The target is calmodulin-like protein 3 from Haliotis.

Target sequence: MATSEELKNYEAFFDHADADKSGCLSIQELKKCLKNSGFDDQTILDMFVEFDKDGDRRVTKAEFLGALNKLPPSRLDEAKLRKAFKDIDKDGSGTLDAGEIKKALSSCGTKISDATAQRIIKEVDRDGDGKVNVNEFLALFRSQS

Starting binder: QEEEEEEIMKILKKIMTKLMNILVEKIEKGKYPRKAAKMLFLAIIYYKQSNIKFMKKFIKKFKKFLKEIEEEEEEEEEEEEQ

The predicted pose of the binder on its target:
Amino acid sequence: MATSEELKNYEAFFDHADADKSGCLSIQELKKCLKNSGFDDQTILDMFVEFDKDGDRRVTKAEFLGALNKLPPSRLDEAKLRKAFKDIDKDGSGTLDAGEIKKALSSCGTKISDATAQRIIKEVDRDGDGKVNVNEFLALFRSQS
Amino acid sequence: QEEEEEEIMKILKKIMTKLMNILVEKIEKGKYPRKAAKMLFLAIIYYKQSNIKFMKKFIKKFKKFLKEIEEEEEEEEEEEEQ
């Protein structure tokens, strides 16, 4: 169940995407925009399960907001995490490196050494490539045991 | 009203920065660096979003986290003394 502030943000999102002001967007347009806002494919699928999948079905603003309001808050939280990952990943590589983590902490008033930044990466990076992909980032919040 | 929220925001961000420094120390020197790393990423996210409600939620979560790892560290010390 989305808050009224969240609904206002997504209403503005819809209005911006609706360039011709028809009051409707295609499912393909919505899926693309929702992925850019951090929603995964399964959540997008669940939002539009009642709609035609071929991408020419038009969705009104009311239908879009109604679908958002049916999502559990945990799905909205995960989308925010994916979006936050994208915002830290300035070069769009799909991974976070030690330099990006160091910069993110500096913007929060916390200075760390290169060694500490690498240690943070090492704790999350199970593949050992010195970077954190979005799936490794999200896995931190699913299970720690 | 708006001035009060800005003051609360500054206080919460200062607290968040102090908690981040504690988490960095736990990553460097603690027994549970992976759990501390998870908390650190969450702290960065909530700090950057500048949301009072989320930062208050994080502070509660941090207190619970710290209590849990301190209890586990005490248990390990008792076992070593035996």

All structures here are computed, so read every effect on binding as a prediction.

## Mutant 1: I27K and I45V

Problem: What happens when I27K adds a charge to the binder's first helix and I45V shortens a side chain on its second?

Solution: Predicted affinity falls, and the mutant cannot be placed reliably on the target. Binder Ile27 originally touches target Ile120, while binder Ile45 meets target Ala84 and Phe137. Either swap could spoil a nonpolar contact, but without a dependable structure the cause is uncertain. The starting binder remains the working design.

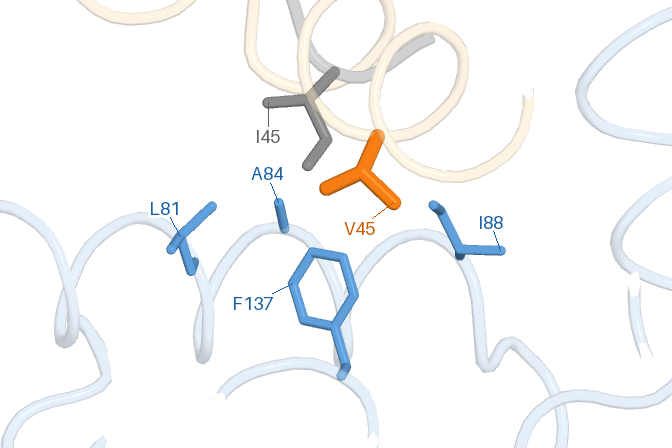
I45V near target Leu81, Ala84, Ile88 and Phe137, with the old side chain gray, the new one orange and target residues blue. In every panel, a dashed line is a polar contact in that particular model; the text follows the consensus of the predictions, so the two can differ.

## Mutant 2: A37G and K38V

Problem: How does the binder's second helix take A37G and K38V?

Solution: This mutant is predicted to bind more weakly. Binder Lys38 lies against target Leu140 and Phe141 and hydrogen-bonds to the Leu140 backbone; valine keeps only the nonpolar contact with Leu140. Binder position 37 merely grazes the target either way. Glycine and valine also suit helices less well than the residues they replace, so both swaps may contribute.

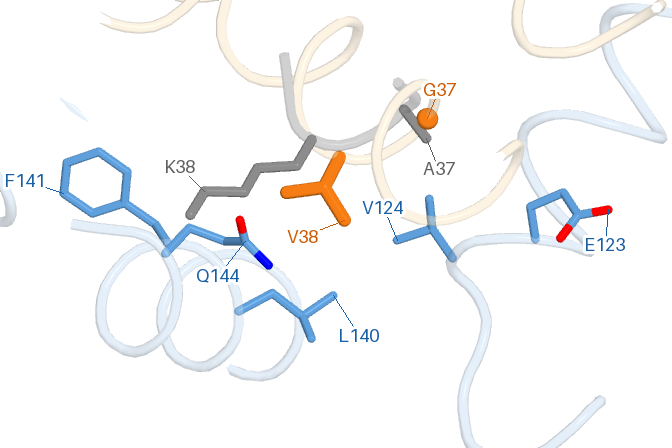
A37G and K38V beside target Glu123, Val124, Leu140 and Phe141.

## Mutant 3: V24A

Problem: Does trimming the binder's first helix with V24A matter?

Solution: Predicted affinity hardly moves. Binder Val24 rests on target Ile112, whereas alanine only brushes Ile112 and Thr116. That contact appears dispensable, perhaps helped by binder Met20 now reaching target Thr110. The working design keeps valine.

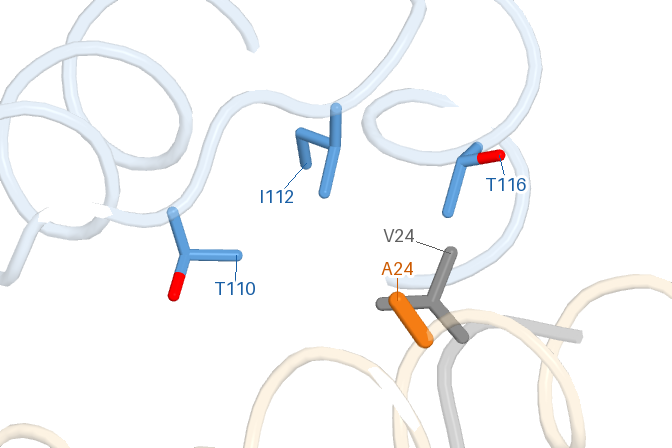
V24A near target Thr110, Ile112 and Thr116.

## Mutant 4: N21H, F41N and L42V

Problem: What follows from N21H in the binder's first helix together with F41N and L42V in its second?

Solution: Predicted affinity falls sharply, and no trustworthy bound arrangement emerges. In the working design, binder Phe41 sits among target Ile101, Ile120, Val124, Phe137 and Leu140, binder Leu42 touches target Phe141, and binder Asn21 skims target Thr110. Putting a small polar amide in that hydrophobic pocket is the likeliest cause, though the swaps are not separated.

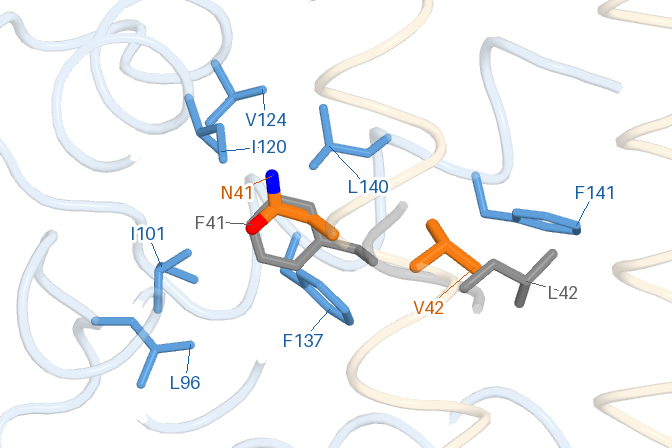
F41N and L42V among target Ile101, Ile120, Val124, Phe137 and Phe141.

## Mutant 5: K38R and F41N

Problem: What if F41N is paired instead with K38R, a turn away on the same binder helix?

Solution: The pair is predicted to bind more weakly. Binder Asn41 makes only glancing contact with the pocket that phenylalanine fills. Binder Arg38 touches target Val124 and Leu140 but lacks lysine's backbone hydrogen bond. An underfilled pocket is a plausible cost, possibly compounded by that missing bond.

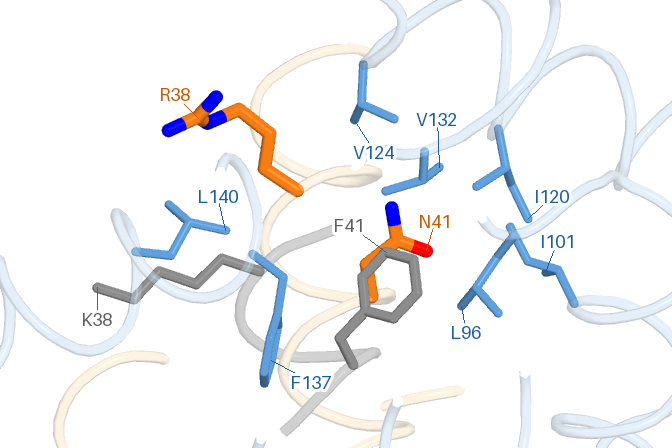
K38R and F41N with target Ile101, Ile120, Val124, Phe137 and Leu140.

## Mutant 6: F41Y

Problem: What does F41Y alone do, keeping the ring and adding a hydroxyl?

Solution: Predicted affinity falls, and the binder's position becomes uncertain. Binder Phe41 has nonpolar neighbors such as target Ile101 and Phe137, so a hydroxyl may crowd them or pay a price for leaving water. This single swap suggests that an aromatic ring is not enough.

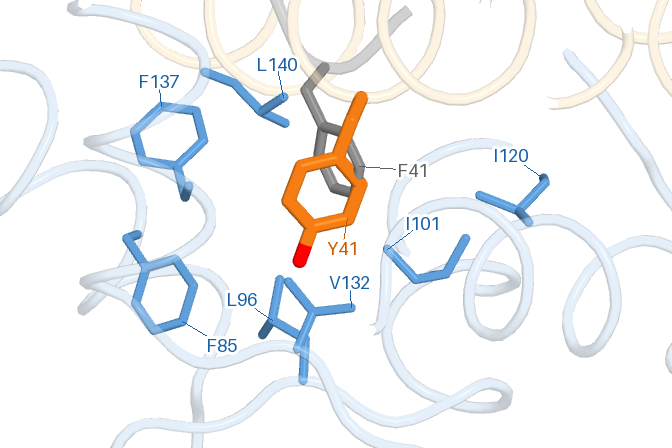
F41Y amid target Phe85, Leu96, Ile101, Ile120 and Phe137.

## Mutant 7: E28D, I44L and F54L

Problem: How does the binder fare with one conservative swap in each helix: E28D, I44L and F54L?

Solution: Predicted binding is about the same. Binder Asp28 preserves the hydrogen bond to target Thr116, and binder Leu44 adds target Ile88 and Ala104 to the existing Leu105 contact. Binder Leu54 gives up phenylalanine's faint touch on target Lys80. The extra contacts bring no net gain, and no swap is kept.

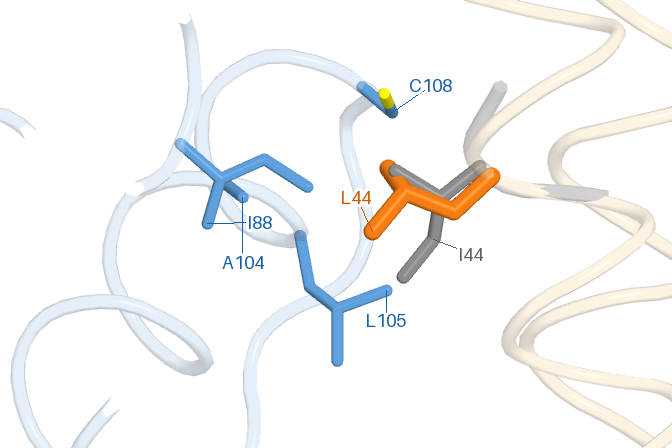
I44L against target Ile88, Ala104, Leu105 and Cys108.

## Mutant 8: N51S

Problem: What comes of N51S, in the loop between the binder's second and third helices?

Solution: The mutant is predicted to bind more tightly and becomes the working design. Neither residue at binder position 51 keeps contact with the target, so direct contacts cannot explain this. The binder does settle differently: its Asn21 hydrogen-bonds to target Thr110, and its Ile27 and Pro33 lie against target Arg119, while some other contacts lapse. Serine may act indirectly, through the shape of the loop.

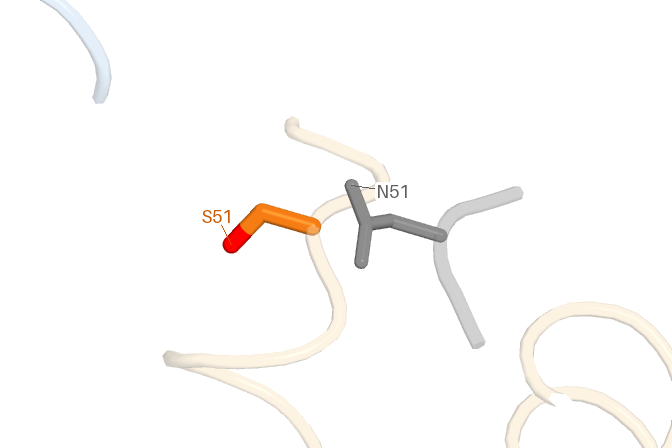
N51S, with no target residue close enough to draw.

## Mutant 9: L40A and I45A

Problem: What is the effect of L40A and I45A, both in the binder's second helix?

Solution: Predicted affinity drops steeply. Binder Leu40 spans target Leu105 and Ile120, but alanine reaches only Ile120. Binder Ile45, now nestled against target Leu81, Phe85 and Phe137, trades these for Phe141 as alanine. Methyl groups probably leave this hydrophobic surface poorly filled, though each swap's share is unknown.

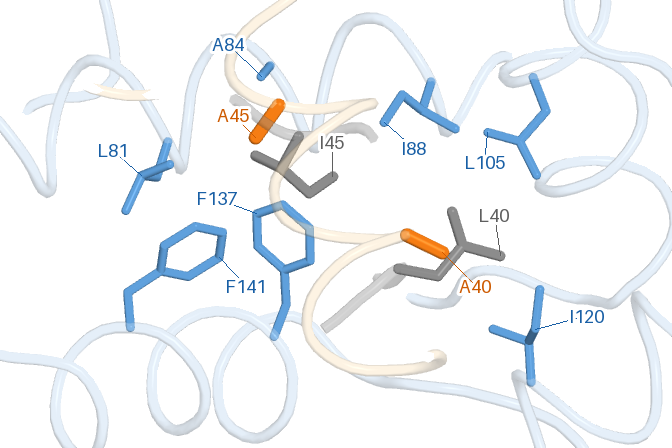
L40A and I45A near target Leu81, Leu105, Ile120, Phe137 and Phe141.

## Mutant 10: K53R

Problem: Does K53R, exchanging one positive residue for another in the binder's third helix, make a difference?

Solution: There is no appreciable change in predicted affinity. Binder Lys53 forms a salt bridge with target Asp77. Arginine keeps it and adds target Glu6, but also approaches the positive target Lys80, so attraction and repulsion may cancel. Lysine stays.

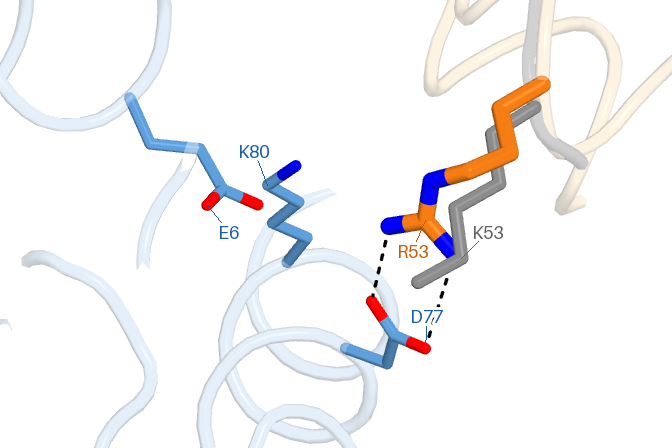
K53R beside target Glu6, Asp77 and Lys80.

## Mutant 11: F41Y, K53R and F54D

Problem: What happens when F41Y in the binder's second helix joins K53R and F54D in its third?

Solution: The combination is predicted to bind more weakly. Binder Tyr41 hydrogen-bonds to the backbone of target Ile120 but loses touch with target Phe85 and Val132. Binder Arg53 leaves target Asp77 for Thr3. Binder Asp54 forms a salt bridge with target Lys80, giving up the ring's contacts with Asp77, Leu81 and Phe141. The new polar bonds apparently fail to repay the losses, consistent with F41Y lowering predicted affinity alone.

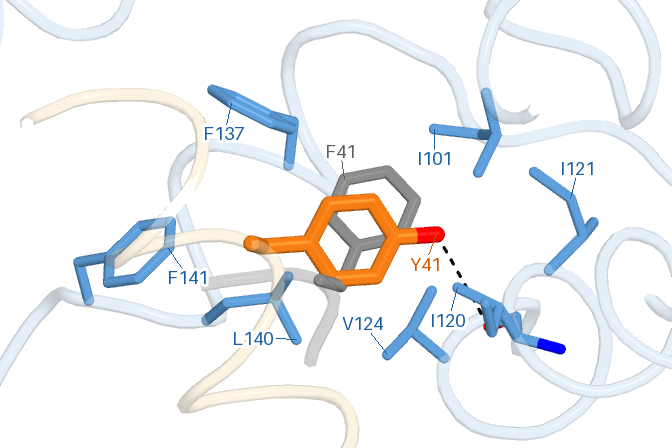
F41Y among target Ile101, Ile120, Val124, Phe137 and Leu140.

## Mutant 12: E28N, Y46N and F54L

Problem: How do E28N, Y46N and F54L, spread across the binder's helices, act together?

Solution: Predicted affinity holds level, and the swaps are left behind. Binder Asn28 still hydrogen-bonds to target Thr116. Binder Tyr46 and Phe54 both touch target Leu81 and Phe141, and neither replacement does. The binder shifts and its Arg34 gains target Leu140, but the contacts do not explain why losing these rings costs so little.

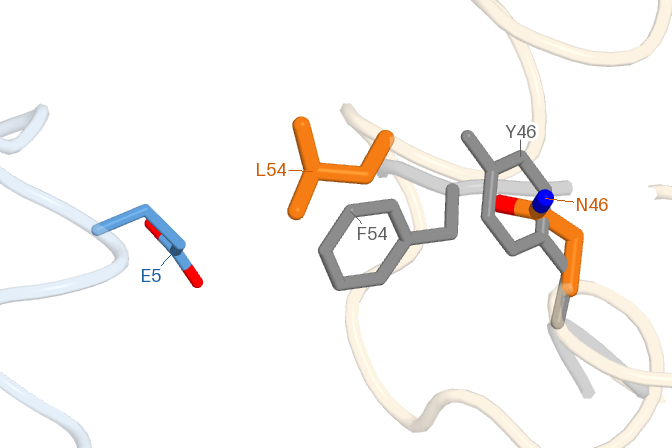
Y46N and F54L near target Glu5, with the old binder laid onto the new pose.

## Mutant 13: E2K and K38L

Problem: What results from E2K near the binder's N-terminus and K38L in its second helix?

Solution: Predicted affinity falls. Reversing the charge of binder Glu2 removes its salt bridge with target Lys8. Binder Leu38 retains target Leu140 and adds Val124, while binder Leu42 loses target Gln144. Every replacement of Lys38 so far accompanies weaker predicted binding, but always with another swap, so the lost salt bridge could equally be responsible here.

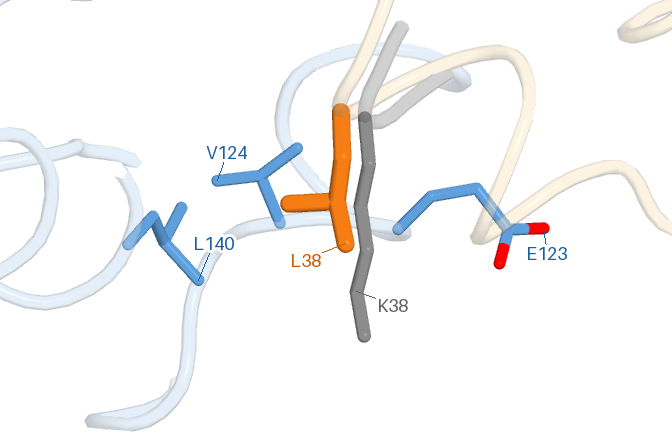
K38L beside target Glu123, Val124 and Leu140.

## Mutant 14: E5R and M20F

Problem: How does the binder's first helix respond to E5R and M20F?

Solution: Predicted affinity rises, and both swaps enter the working design. Binder Glu5 sits near the target's own Glu5, and arginine turns that repulsion into a salt bridge. Binder Met20 touches target Cys108, whereas the broader phenylalanine also covers Leu105 and Thr110. Better charge matching and fuller packing are both plausible contributors.

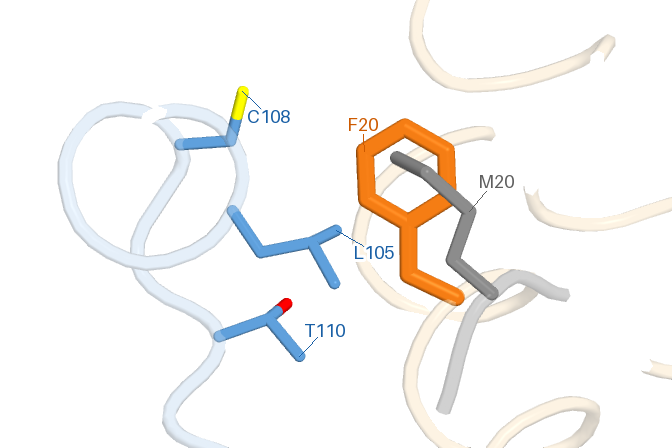
M20F against target Leu105, Cys108 and Thr110.

## Mutant 15: G30S and F54L

Problem: What does G30S, in the loop after the binder's first helix, do alongside F54L?

Solution: This mutant is predicted to bind much more weakly. Binder Leu54 loses the ring's contacts with target Asp77, Leu81 and Phe141. Binder position 30 stays off the target, yet nearby binder Arg34 loses its salt bridge with target Glu123, and binder Asn21 its hydrogen bond to target Thr110. Since earlier mutants tolerate F54L, the loop may need glycine's flexibility, although G30S is not tested alone.

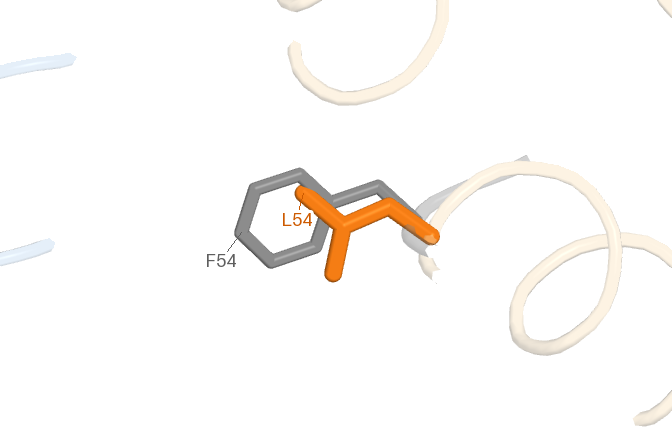
F54L, with the old binder laid onto the new pose and no target residue close enough to draw.

## Mutant 16: E7K, Q49S and F54L

Problem: What if F54L comes with E7K in the binder's first helix and Q49S at the end of its second?

Solution: Tighter binding is predicted, and the working design takes all three swaps. Binder Leu54 now lies against target Asp77, Lys80 and Leu81, though it lacks the ring's contact with Phe141. Binder Ser49 only skims target Lys80 and Ala84, where glutamine rested, and binder position 7 remains off the target. New salt bridges join binder Lys53 to target Glu6 and binder Lys57 to target Asp77. Smaller side chains may let the third helix settle closer, but no single swap can be credited.

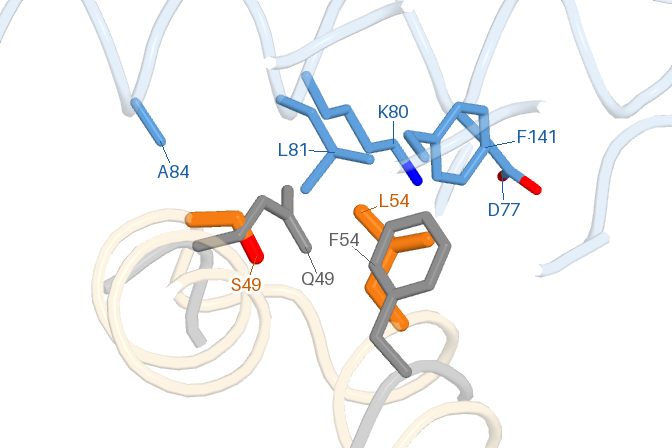
Q49S and F54L near target Asp77, Lys80, Leu81, Ala84 and Phe141.

## Mutant 17: S50N

Problem: What does S50N do in the loop before the binder's third helix?

Solution: Predicted affinity is essentially unchanged. Neither serine nor asparagine at binder position 50 holds a contact with the target, which fits the neutral result. Serine stays.

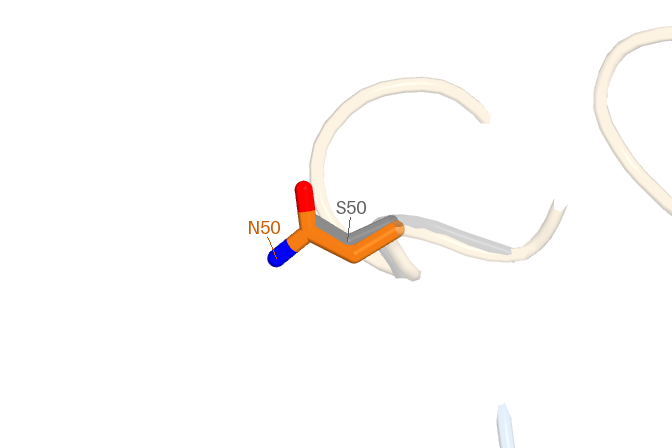
S50N, with no target residue near enough to show.

## What the target wants

The best design overall is mutant 16, carrying E5R, E7K, M20F, Q49S, N51S and F54L. It is predicted to bind far more tightly than the starting binder, with a confidently modeled interface.

Final binder: QEEEREKIMKILKKIMTKLFNILVEKIEKGKYPRKAAKMLFLAIIYYKSSSIKLMKKFIKKFKKFLKEIEEEEEEEEEEEEQ

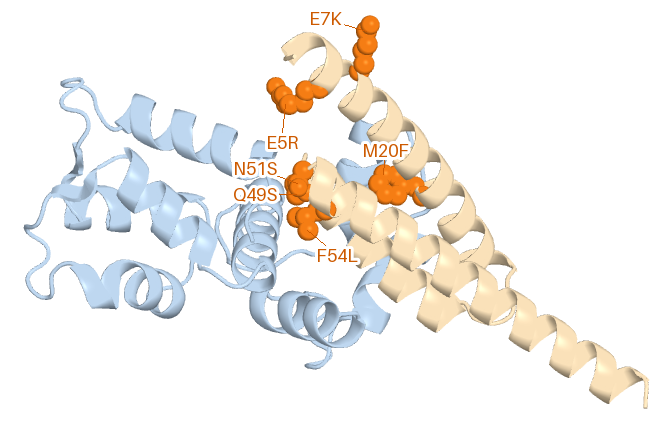
The whole final complex, with the target pale blue, the binder pale orange and side chains that differ from the start as orange spheres.

The predictions favor a hydrophobic core on the binder's second helix. Phe41 fills the pocket lined by target Leu96, Ile101, Ile120, Val124, Val132 and Phe137. Around it, binder Leu40, Leu42, Ile44 and Ile45 supply bulky aliphatic side chains against target Leu81, Phe85, Leu105, Phe137 and Phe141. On the first helix, binder Phe20 extends the packing over target Leu105, Cys108 and Thr110.

At the rim, the favored design matches charges: binder Arg34 pairs with target Glu123, and binder Lys53 and Lys57 face the acidic patch of target Glu6 and Asp77. Binder Asn21 and Glu28 hydrogen-bond to target Thr110 and Thr116. Loops appear to matter even without touching the target, with Ser51 favored and Gly30 probably worth keeping.

The predictions argue against asparagine or tyrosine at binder position 41 and against shrinking Leu40 and Ile45 together, and they suggest caution in replacing Lys38. Binder positions 24, 28 and 50 look more forgiving, while the effect of leucine at 54 seems to depend on the swaps that accompany it.